A tyrosine on one of the target's strands lies in the middle of the binding site, flanked by proline-bearing loops and short helices. The target is a DUF427 domain-containing protein from Alcanivoracaceae, possibly a single domain of it, and the binder is a 114-residue nanobody. All structures and binding effects described here are computed, not measured.

Target sequence: MKAIWQGHVLAASNHVIFMGGQHFFPPESVRRNFLVPSERRTRDDWRGEICYFHLQSEDRQITDAAWYYPAPVDDVAAISGYIAFGEGVVIGH

Starting nanobody: QVQLQESGGGLVQAGGSLRLSCAASGSLADADLVGWYRQAPGKQREFVAISLLGTNNYAGSVKGRFTISRDNAKNTVYLQMNSLEPEDTAVYYCNVLKSGQHYWGQGTQVTVSA

The two are predicted to dock like this:
Amino acid sequence: MKAIWQGHVLAASNHVIFMGGQHFFPPESVRRNFLVPSERRTRDDWRGEICYFHLQSEDRQITDAAWYYPAPVDDVAAISGYIAFGEGVVIGH
Amino acid sequence: QVQLQESGGGLVQAGGSLRLSCAASGSLADADLVGWYRQAPGKQREFVAISLLGTNNYAGSVKGRFTISRDNAKNTVYLQMNSLEPEDTAVYYCNVLKSGQHYWGQGTQVTVSA
Repeated sequence: MKAIWQGHVLAASNHVIFMGGQHFFPPESVRRNFLVPSERRTRDDWRGEICYFHLQSEDRQITDAAWYYPAPVDDVAAISGYIAFGEGVVIGH
Repeated sequence: QVQLQESGGGLVQAGGSLRLSCAASGSLADADLVGWYRQAPGKQREFVAISLLGTNNYAGSVKGRFTISRDNAKNTVYLQMNSLEPEDTAVYYCNVLKSGQHYWGQGTQVTVSA
């Protein structure tokens, strides 16, 4: 499974977790040179605090278009540190 | 595969500092996430500081006071804790995500007295 943005493969893995309508990629599968730290923090009452990254190419940035849960609650702990991507990103094979 | 052991906890007065260490039995150079979590009695475990994908993130309650770092040559993760408050009292746990698996230490107690 791949996460693709502007023809770039952001992540590729056979160990993607599908949960809550989102695809969570293991961090070792993510190409970090497309990720810029964001200071945005939100909370999901179901999964707790959310930390964000911007997606950045040479000429474009999509604000807060990748995120992870640092400390999800008990029954979703498997996605801790895994990366999800926003609507600008196409998920496919 | 990875065993983690925390140290450096103890009793300290409010306003004081502590440095926690987390020694790993294996290499940390390829760890995807290293982090510190804490759990106070009767509360859920919460994240304190995480290093992930070249970025450090902190819980809002500790930002500006705590600093995560690591020394890959020593296979050790550190948490420098400054300006400690009684609300920082908890068992502190080291966590490593490596090859899709989370590894946890046994924890070290930090107690901050007023």

Numbering is sequential along each chain, not by an antibody scheme. The nanobody's CDR2 lies across that tyrosine, Tyr68, and neighbouring hydrophobic side chains. CDR1 faces target Pro27 and Glu28, CDR3 reaches Pro27 and Ser80, and the framework meets Pro70 and Ala71. Every swap is in the binder, and each design is built from and compared with the reference, the best design so far, initially the starting nanobody.

L52W+G100V is predicted to bind far more weakly. In the reference, CDR2 Leu52 sits among target Pro27, Tyr68 and Gly81, while CDR3 Gly100 only grazes Glu28 and Tyr82. The variant has no reliable placement. Tryptophan may be too large for the leucine's space, though the valine could also contribute.

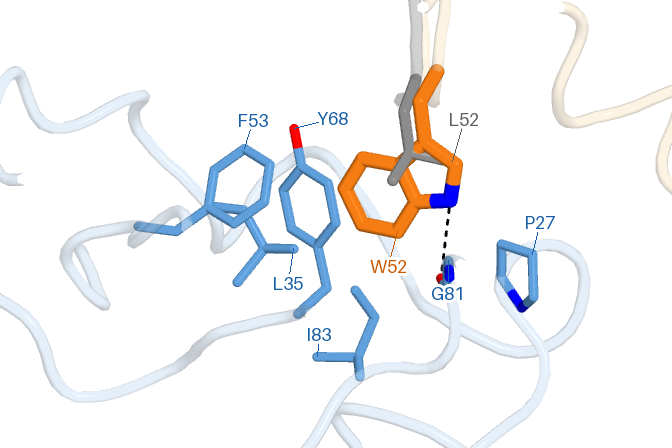
L52W beside target Pro27, Tyr68 and Gly81, with the old side chain gray, the new one orange and target residues blue. Here and below, any dashes link polar atoms that lie close in one sampled model; the text goes by what most predictions agree on, which may be fewer bonds.

I50F+L52R is predicted to be strongly deleterious, and its binding mode is unresolved. Ile50 of CDR2 normally rests against target Pro70. Phenylalanine adds bulk there, while arginine brings a charge into the largely nonpolar surroundings of Leu52; either could be responsible.

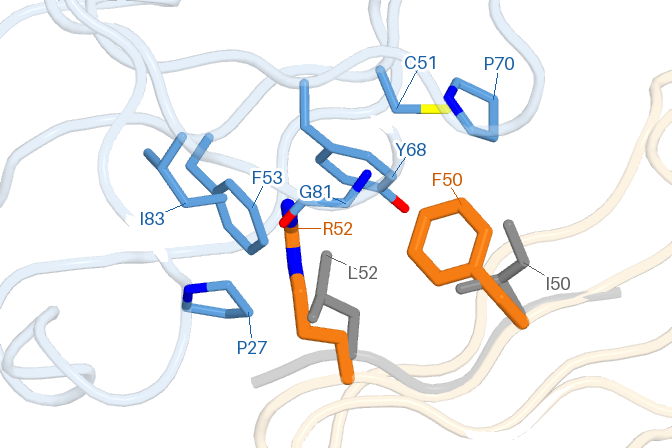
I50F+L52R laid onto the reference pose, near target Pro27, Tyr68 and Pro70.

L52F+T55D is predicted to be harmful. Phe52 keeps the leucine's partners and adds target Phe53 and Ile83, but Asp55 holds only target Pro37, whereas the CDR2 threonine also touched Phe53. Binder Ile50 shifts from Pro70 to Tyr68, and binder Asn57 leaves Cys51. The ring may displace its neighbours, or the carboxylate may suit this hydrophobic patch poorly.

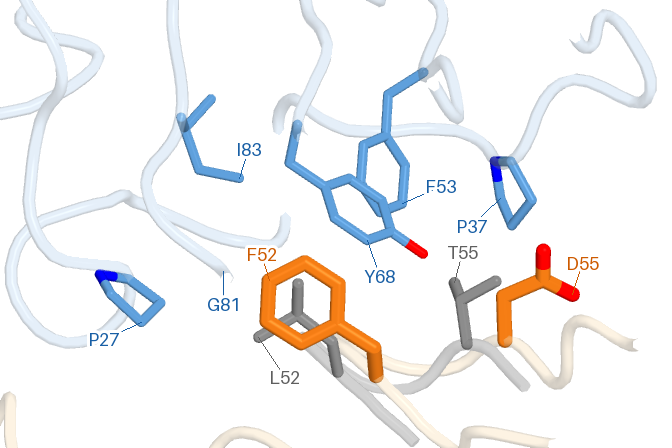
L52F+T55D with target Pro27, Pro37, Phe53, Tyr68 and Ile83.

For Y58N+L97F, the prediction is weaker binding. The backbone hydrogen bond from CDR2 Tyr58 to target Arg41 fades to a marginal contact. In CDR3, Phe97 leans on target Tyr82 instead of the leucine's partner Pro27, and binder Asn57 again leaves Cys51. The new aromatic contact apparently fails to offset these losses.

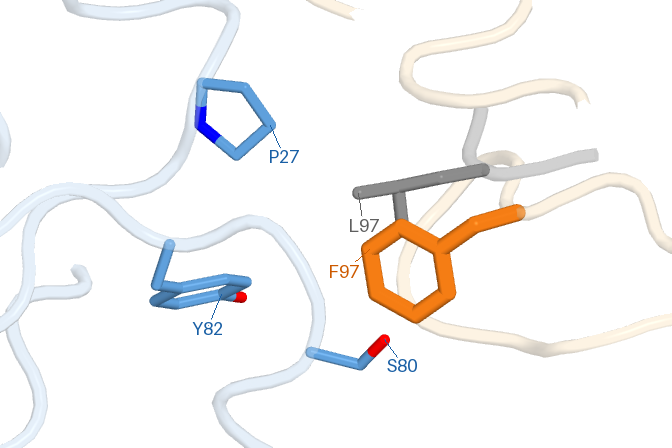
L97F near target Pro27, Ser80 and Tyr82.

N57Q+A59P is predicted to be deleterious. Gln57 preserves the asparagine's hydrogen bonds to target Arg41 and Tyr68 but lies against Tyr68 rather than Cys51. Pro59 gives up the alanine's faint contact with Arg41. Binder Leu52 also loses Gly81 and binder Thr55 loses Phe53, suggesting that the longer amide or the rigid proline unsettles CDR2.

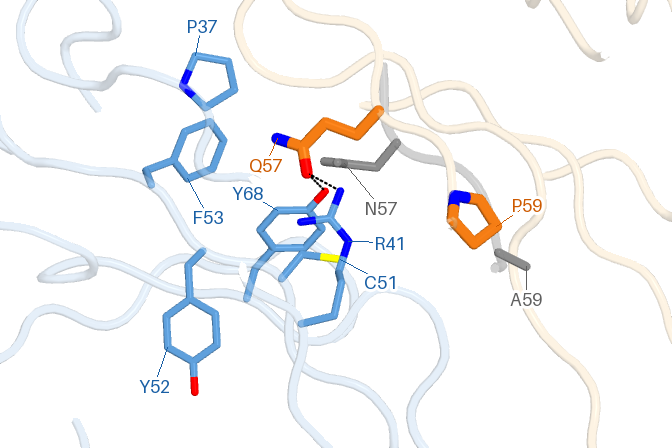
N57Q+A59P near target Arg41, Cys51 and Tyr68.

L53M+Y58P is predicted to be very harmful, leaving no dependable model of the complex. Leu53 of CDR2 nestles among target Val30, Arg32, Phe53 and Ile83. Methionine is similarly nonpolar but more flexible, while proline restricts the backbone and removes its amide hydrogen at a position that bonds to target Arg41.

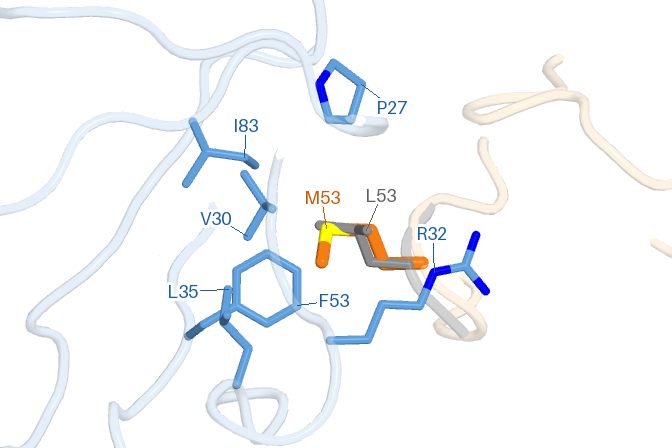
L53M among target Val30, Arg32, Phe53 and Ile83.

With L52F+T55R, predicted binding is much weaker and the pose is uncertain. The same phenylalanine retained a pose alongside aspartate, which suggests that arginine adds a penalty. A long, charged chain may fit badly where threonine meets target Pro37 and Phe53.

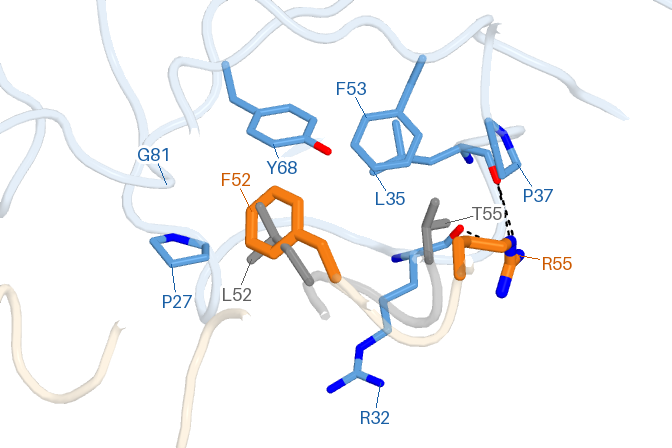
L52F+T55R with target Pro27, Pro37, Phe53 and Tyr68.

D32K+N57Q is predicted to bind more weakly. In CDR1, Lys32 keeps the aspartate's contacts with target Pro27 and Glu28 and removes the like-charge pairing with Glu28, to which binder Gly100 gains a backbone hydrogen bond. However, Gln57 bonds only to Arg41, losing Tyr68 and Cys51. Binder Leu52 and Thr55 lose the same contacts as in the earlier N57Q design, implicating the glutamine.

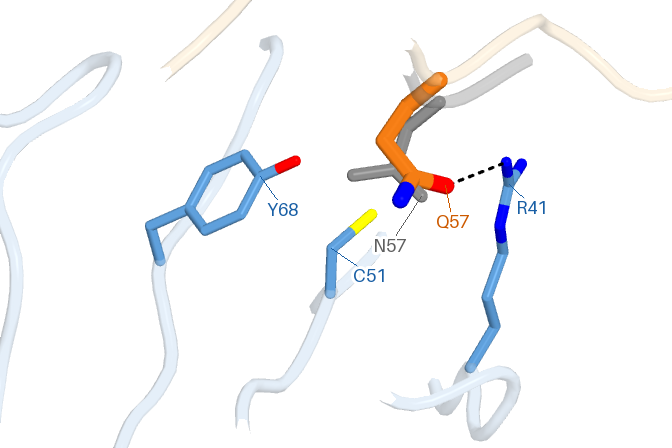
N57Q beside target Arg41, Cys51 and Tyr68.

D32Y+G100L is predicted to be beneficial and becomes the reference. Tyr32 covers target Pro27 and Glu28 without the aspartate's repelling charge. Leu100 settles against target His15, Pro26 and Glu28, a surface that glycine left mostly bare, although binder Leu53 loses Phe53. Charge relief and added burial are both plausible causes.

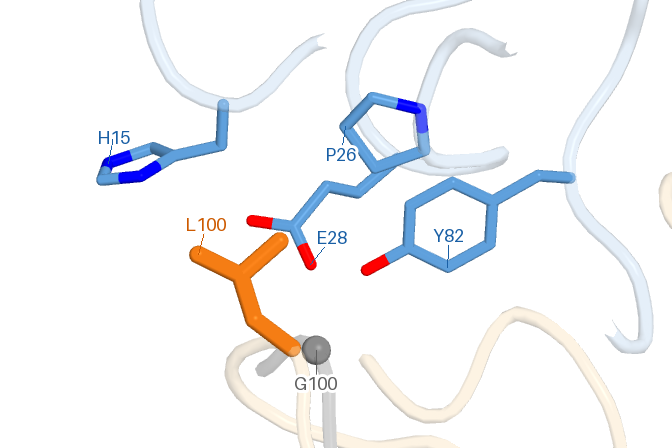
G100L against target His15, Pro26, Glu28 and Tyr82.

L53S+S99L is predicted to be strongly deleterious, with no trustworthy pose. Leu53 now contacts target Pro27, Val30, Arg32 and Ile83, and a small polar serine would probably leave that hollow unfilled. CDR3 Ser99 only brushes Glu28, so the contacts say little about leucine there.

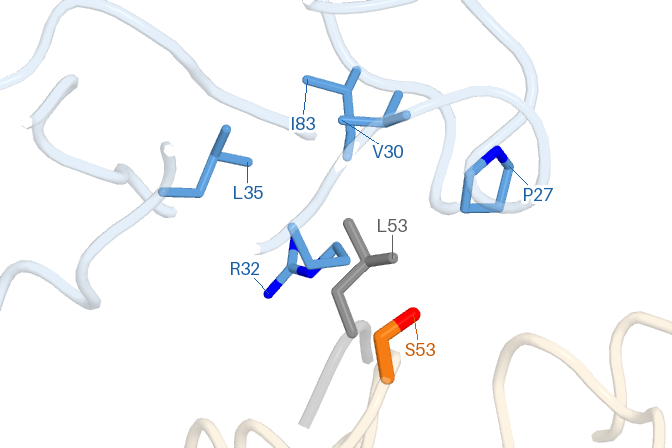
L53S near target Pro27, Val30, Arg32 and Ile83.

I50R+L97T is predicted to bind far more weakly and cannot be placed reliably. Both swaps put polarity into nonpolar contacts: Ile50 lies on target Pro70, and Leu97 spans Pro27 and Tyr82 in this reference. Losing either hydrophobic contact could account for the result.

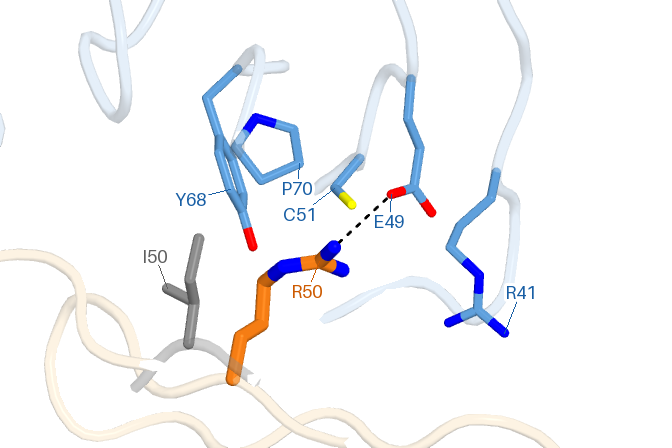
I50R near target Glu49, Tyr68 and Pro70.

For L52F+H102F, the predicted effect is severely harmful, and the interface is unresolved. His102 of CDR3 rests on target Ser80 and hydrogen-bonds to its backbone, which a phenylalanine side chain cannot do. That loss may compound crowding by Phe52 near target Tyr68.

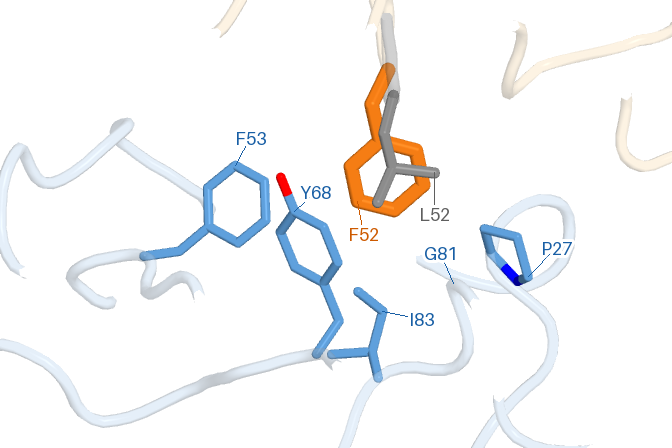
L52F among target Pro27, Phe53, Tyr68 and Gly81.

L52S+T55K is predicted to be highly deleterious, without a settled pose. Serine withdraws nonpolar surface from target Pro27, Tyr68 and Gly81, and lysine brings charge toward Pro37 and Phe53. Every charged replacement of Thr55 has fared poorly, but always alongside a swap at binder position 52.

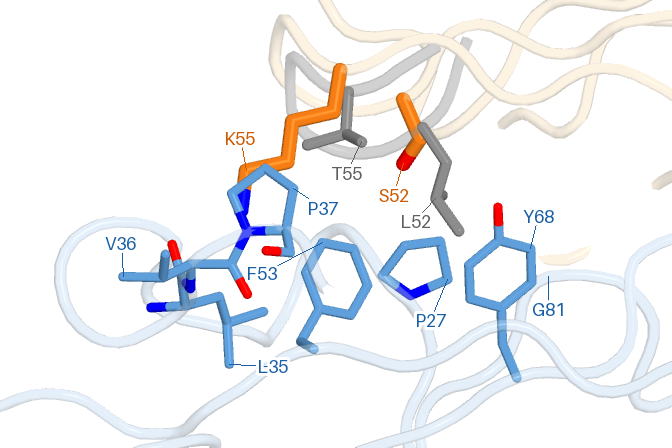
L52S+T55K laid onto the reference pose, near target Pro27, Pro37, Phe53 and Tyr68.

I50Y+L100Y is predicted to bind more weakly. Tyr50 keeps target Pro70 and both touches and hydrogen-bonds to Tyr68. Tyr100 retains the leucine's partners and adds a backbone hydrogen bond to Tyr82. Elsewhere, binder Phe47 gains Ala71 and Leu53 trades Val30 for Phe53, while Thr55 loses Phe53 and Asn57 loses Cys51. The new bonds may come at the cost of CDR2's fit.

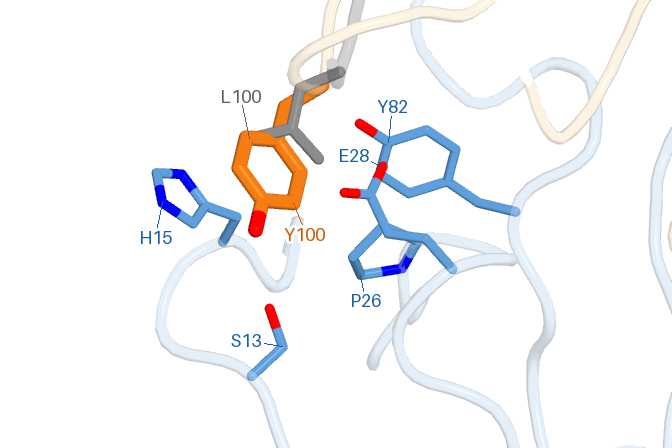
L100Y with target His15, Pro26, Glu28 and Tyr82.

I50W+L53V is predicted to be very harmful, and no clear binding mode emerges. Tryptophan may overfill the space beside target Pro70, while valine may be too short to span Pro27, Val30, Arg32 and Ile83 as leucine does.

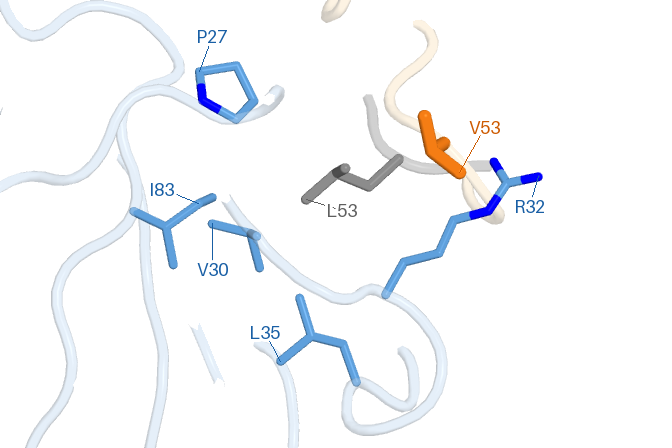
L53V laid onto the reference pose, near target Pro27, Val30, Arg32 and Ile83.

L52V+L100F is predicted to bind more tightly and is carried forward as the reference. Val52 touches only target Tyr68, giving up Pro27 and Gly81, but binder Leu33 now reaches Gly81 and Ile50 gains Tyr68. Phe100 presents a flat ring to the leucine's partners, His15, Pro26 and Glu28. The smaller valine may let its neighbours settle closer, and the ring may cover its patch better.

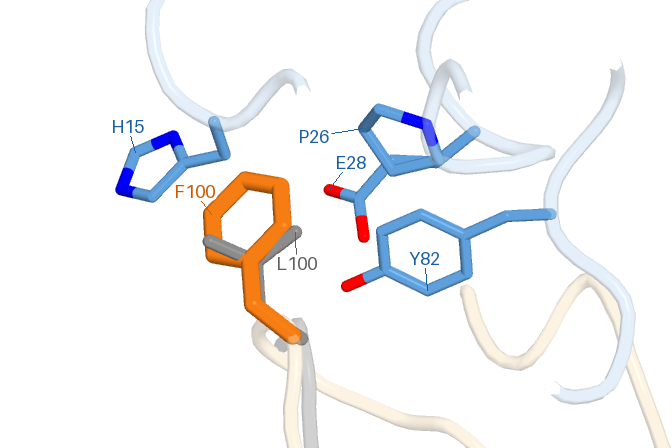
L100F against target His15, Pro26, Glu28 and Tyr82.

L33F+Y58R is predicted to be harmful. In CDR1, Phe33 keeps the leucine's contact with target Gly81, and Arg58 keeps the backbone hydrogen bond to Arg41. Binder Phe47 gains Ala71 while Asn57 loses Cys51. These modest changes do not clearly explain the result, though placing arginine near target Arg41 could be unfavorable.

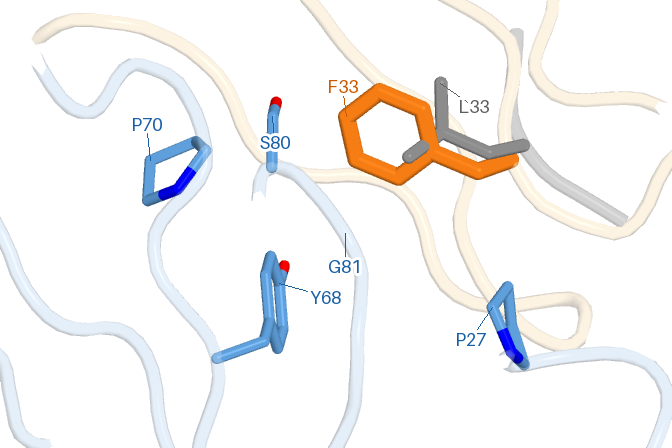
L33F near target Pro27, Tyr68, Ser80 and Gly81.

Y32D+F100G is predicted to bind much more weakly. Asp32 touches target Glu28 but loses Pro27. Gly100 forms backbone hydrogen bonds to Glu28 and Tyr82 yet uncovers His15 and Pro26, while binder Val52 gains Pro27 and Leu53 gains Phe53. This design is the starting nanobody with L52V alone, so the side chains at 32 and 100 appear important as a pair, although their separate shares are unknown.

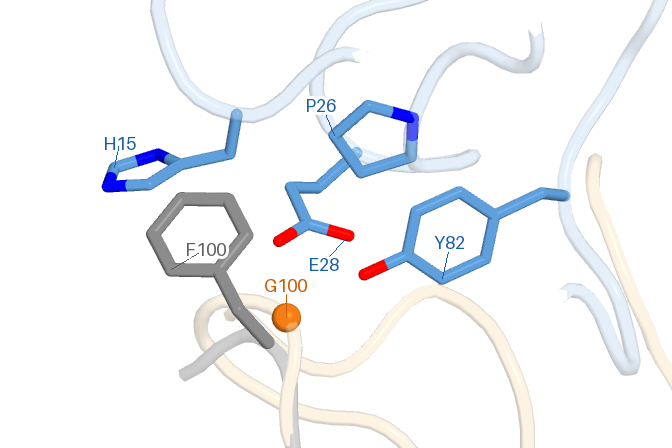
F100G near target His15, Pro26, Glu28 and Tyr82.

N57W+H102T is predicted to be strongly deleterious, with no reliable pose. Asn57 touches target Cys51 and hydrogen-bonds to Tyr68, an arrangement that a bulky indole is unlikely to preserve. Threonine may be too short to replace the histidine's bond to the backbone of target Ser80.

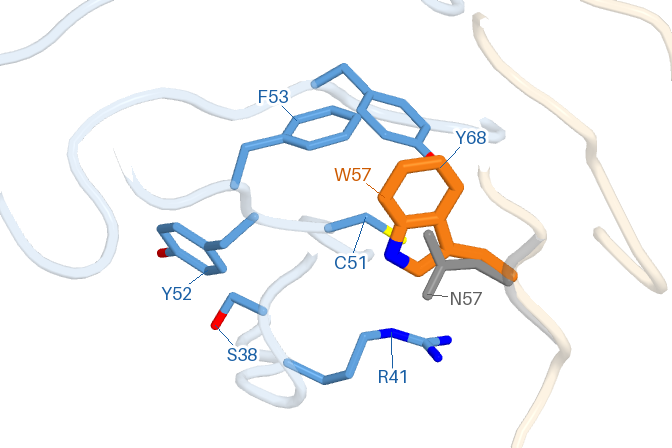
N57W laid onto the reference pose, near target Arg41, Cys51 and Tyr68.

The best design overall carries D32Y+L52V+G100F. It is predicted to bind far more tightly than the starting nanobody, and its interface is modelled with confidence.

Final nanobody: QVQLQESGGGLVQAGGSLRLSCAASGSLADAYLVGWYRQAPGKQREFVAISVLGTNNYAGSVKGRFTISRDNAKNTVYLQMNSLEPEDTAVYYCNVLKSFQHYWGQGTQVTVSA

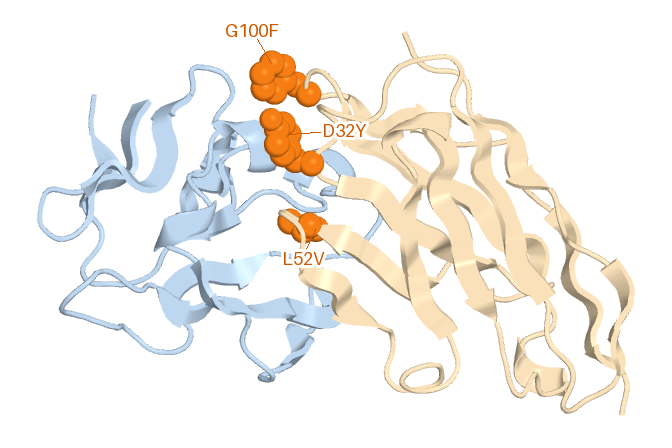
The final complex, with the target pale blue, the binder pale orange and the side chains that differ from the start as orange spheres.

Because the swaps come in pairs, the preferences at single positions remain inferences. The predictions favor covering the target's His15, Pro26, Pro27 and Glu28 with uncharged rings, tyrosine at binder position 32 and phenylalanine at 100. In the centre they favor compact aliphatic side chains: Ile50 and Val52 on target Tyr68, Leu53 among Pro27, Val30, Arg32 and Ile83, Leu33 on Gly81, and Leu97 across Pro27 and Tyr82. Binder Thr55 supplies a small, neutral contact with Pro37 and Phe53.

Polar anchors complete the modelled interface. Binder Asn57 bonds to target Tyr68 while touching Cys51, the backbone of binder Tyr58 bonds to Arg41, and His102 bonds to the backbone of Ser80. In the framework, Tyr37 bonds to the backbone of target Pro70, Phe47 lies against Glu49 and Pro70, and Lys63 forms a salt bridge with Glu39.

The predictions argue against aromatic or charged side chains at binder positions 50 and 52, serine at 52, charge at 55, and replacing Leu53, Asn57 or His102. They also disfavor returning to an acid at 32 together with glycine at 100. They favor a snug CDR2 and covered nonpolar surface over extra hydrogen bonds gained at the expense of either.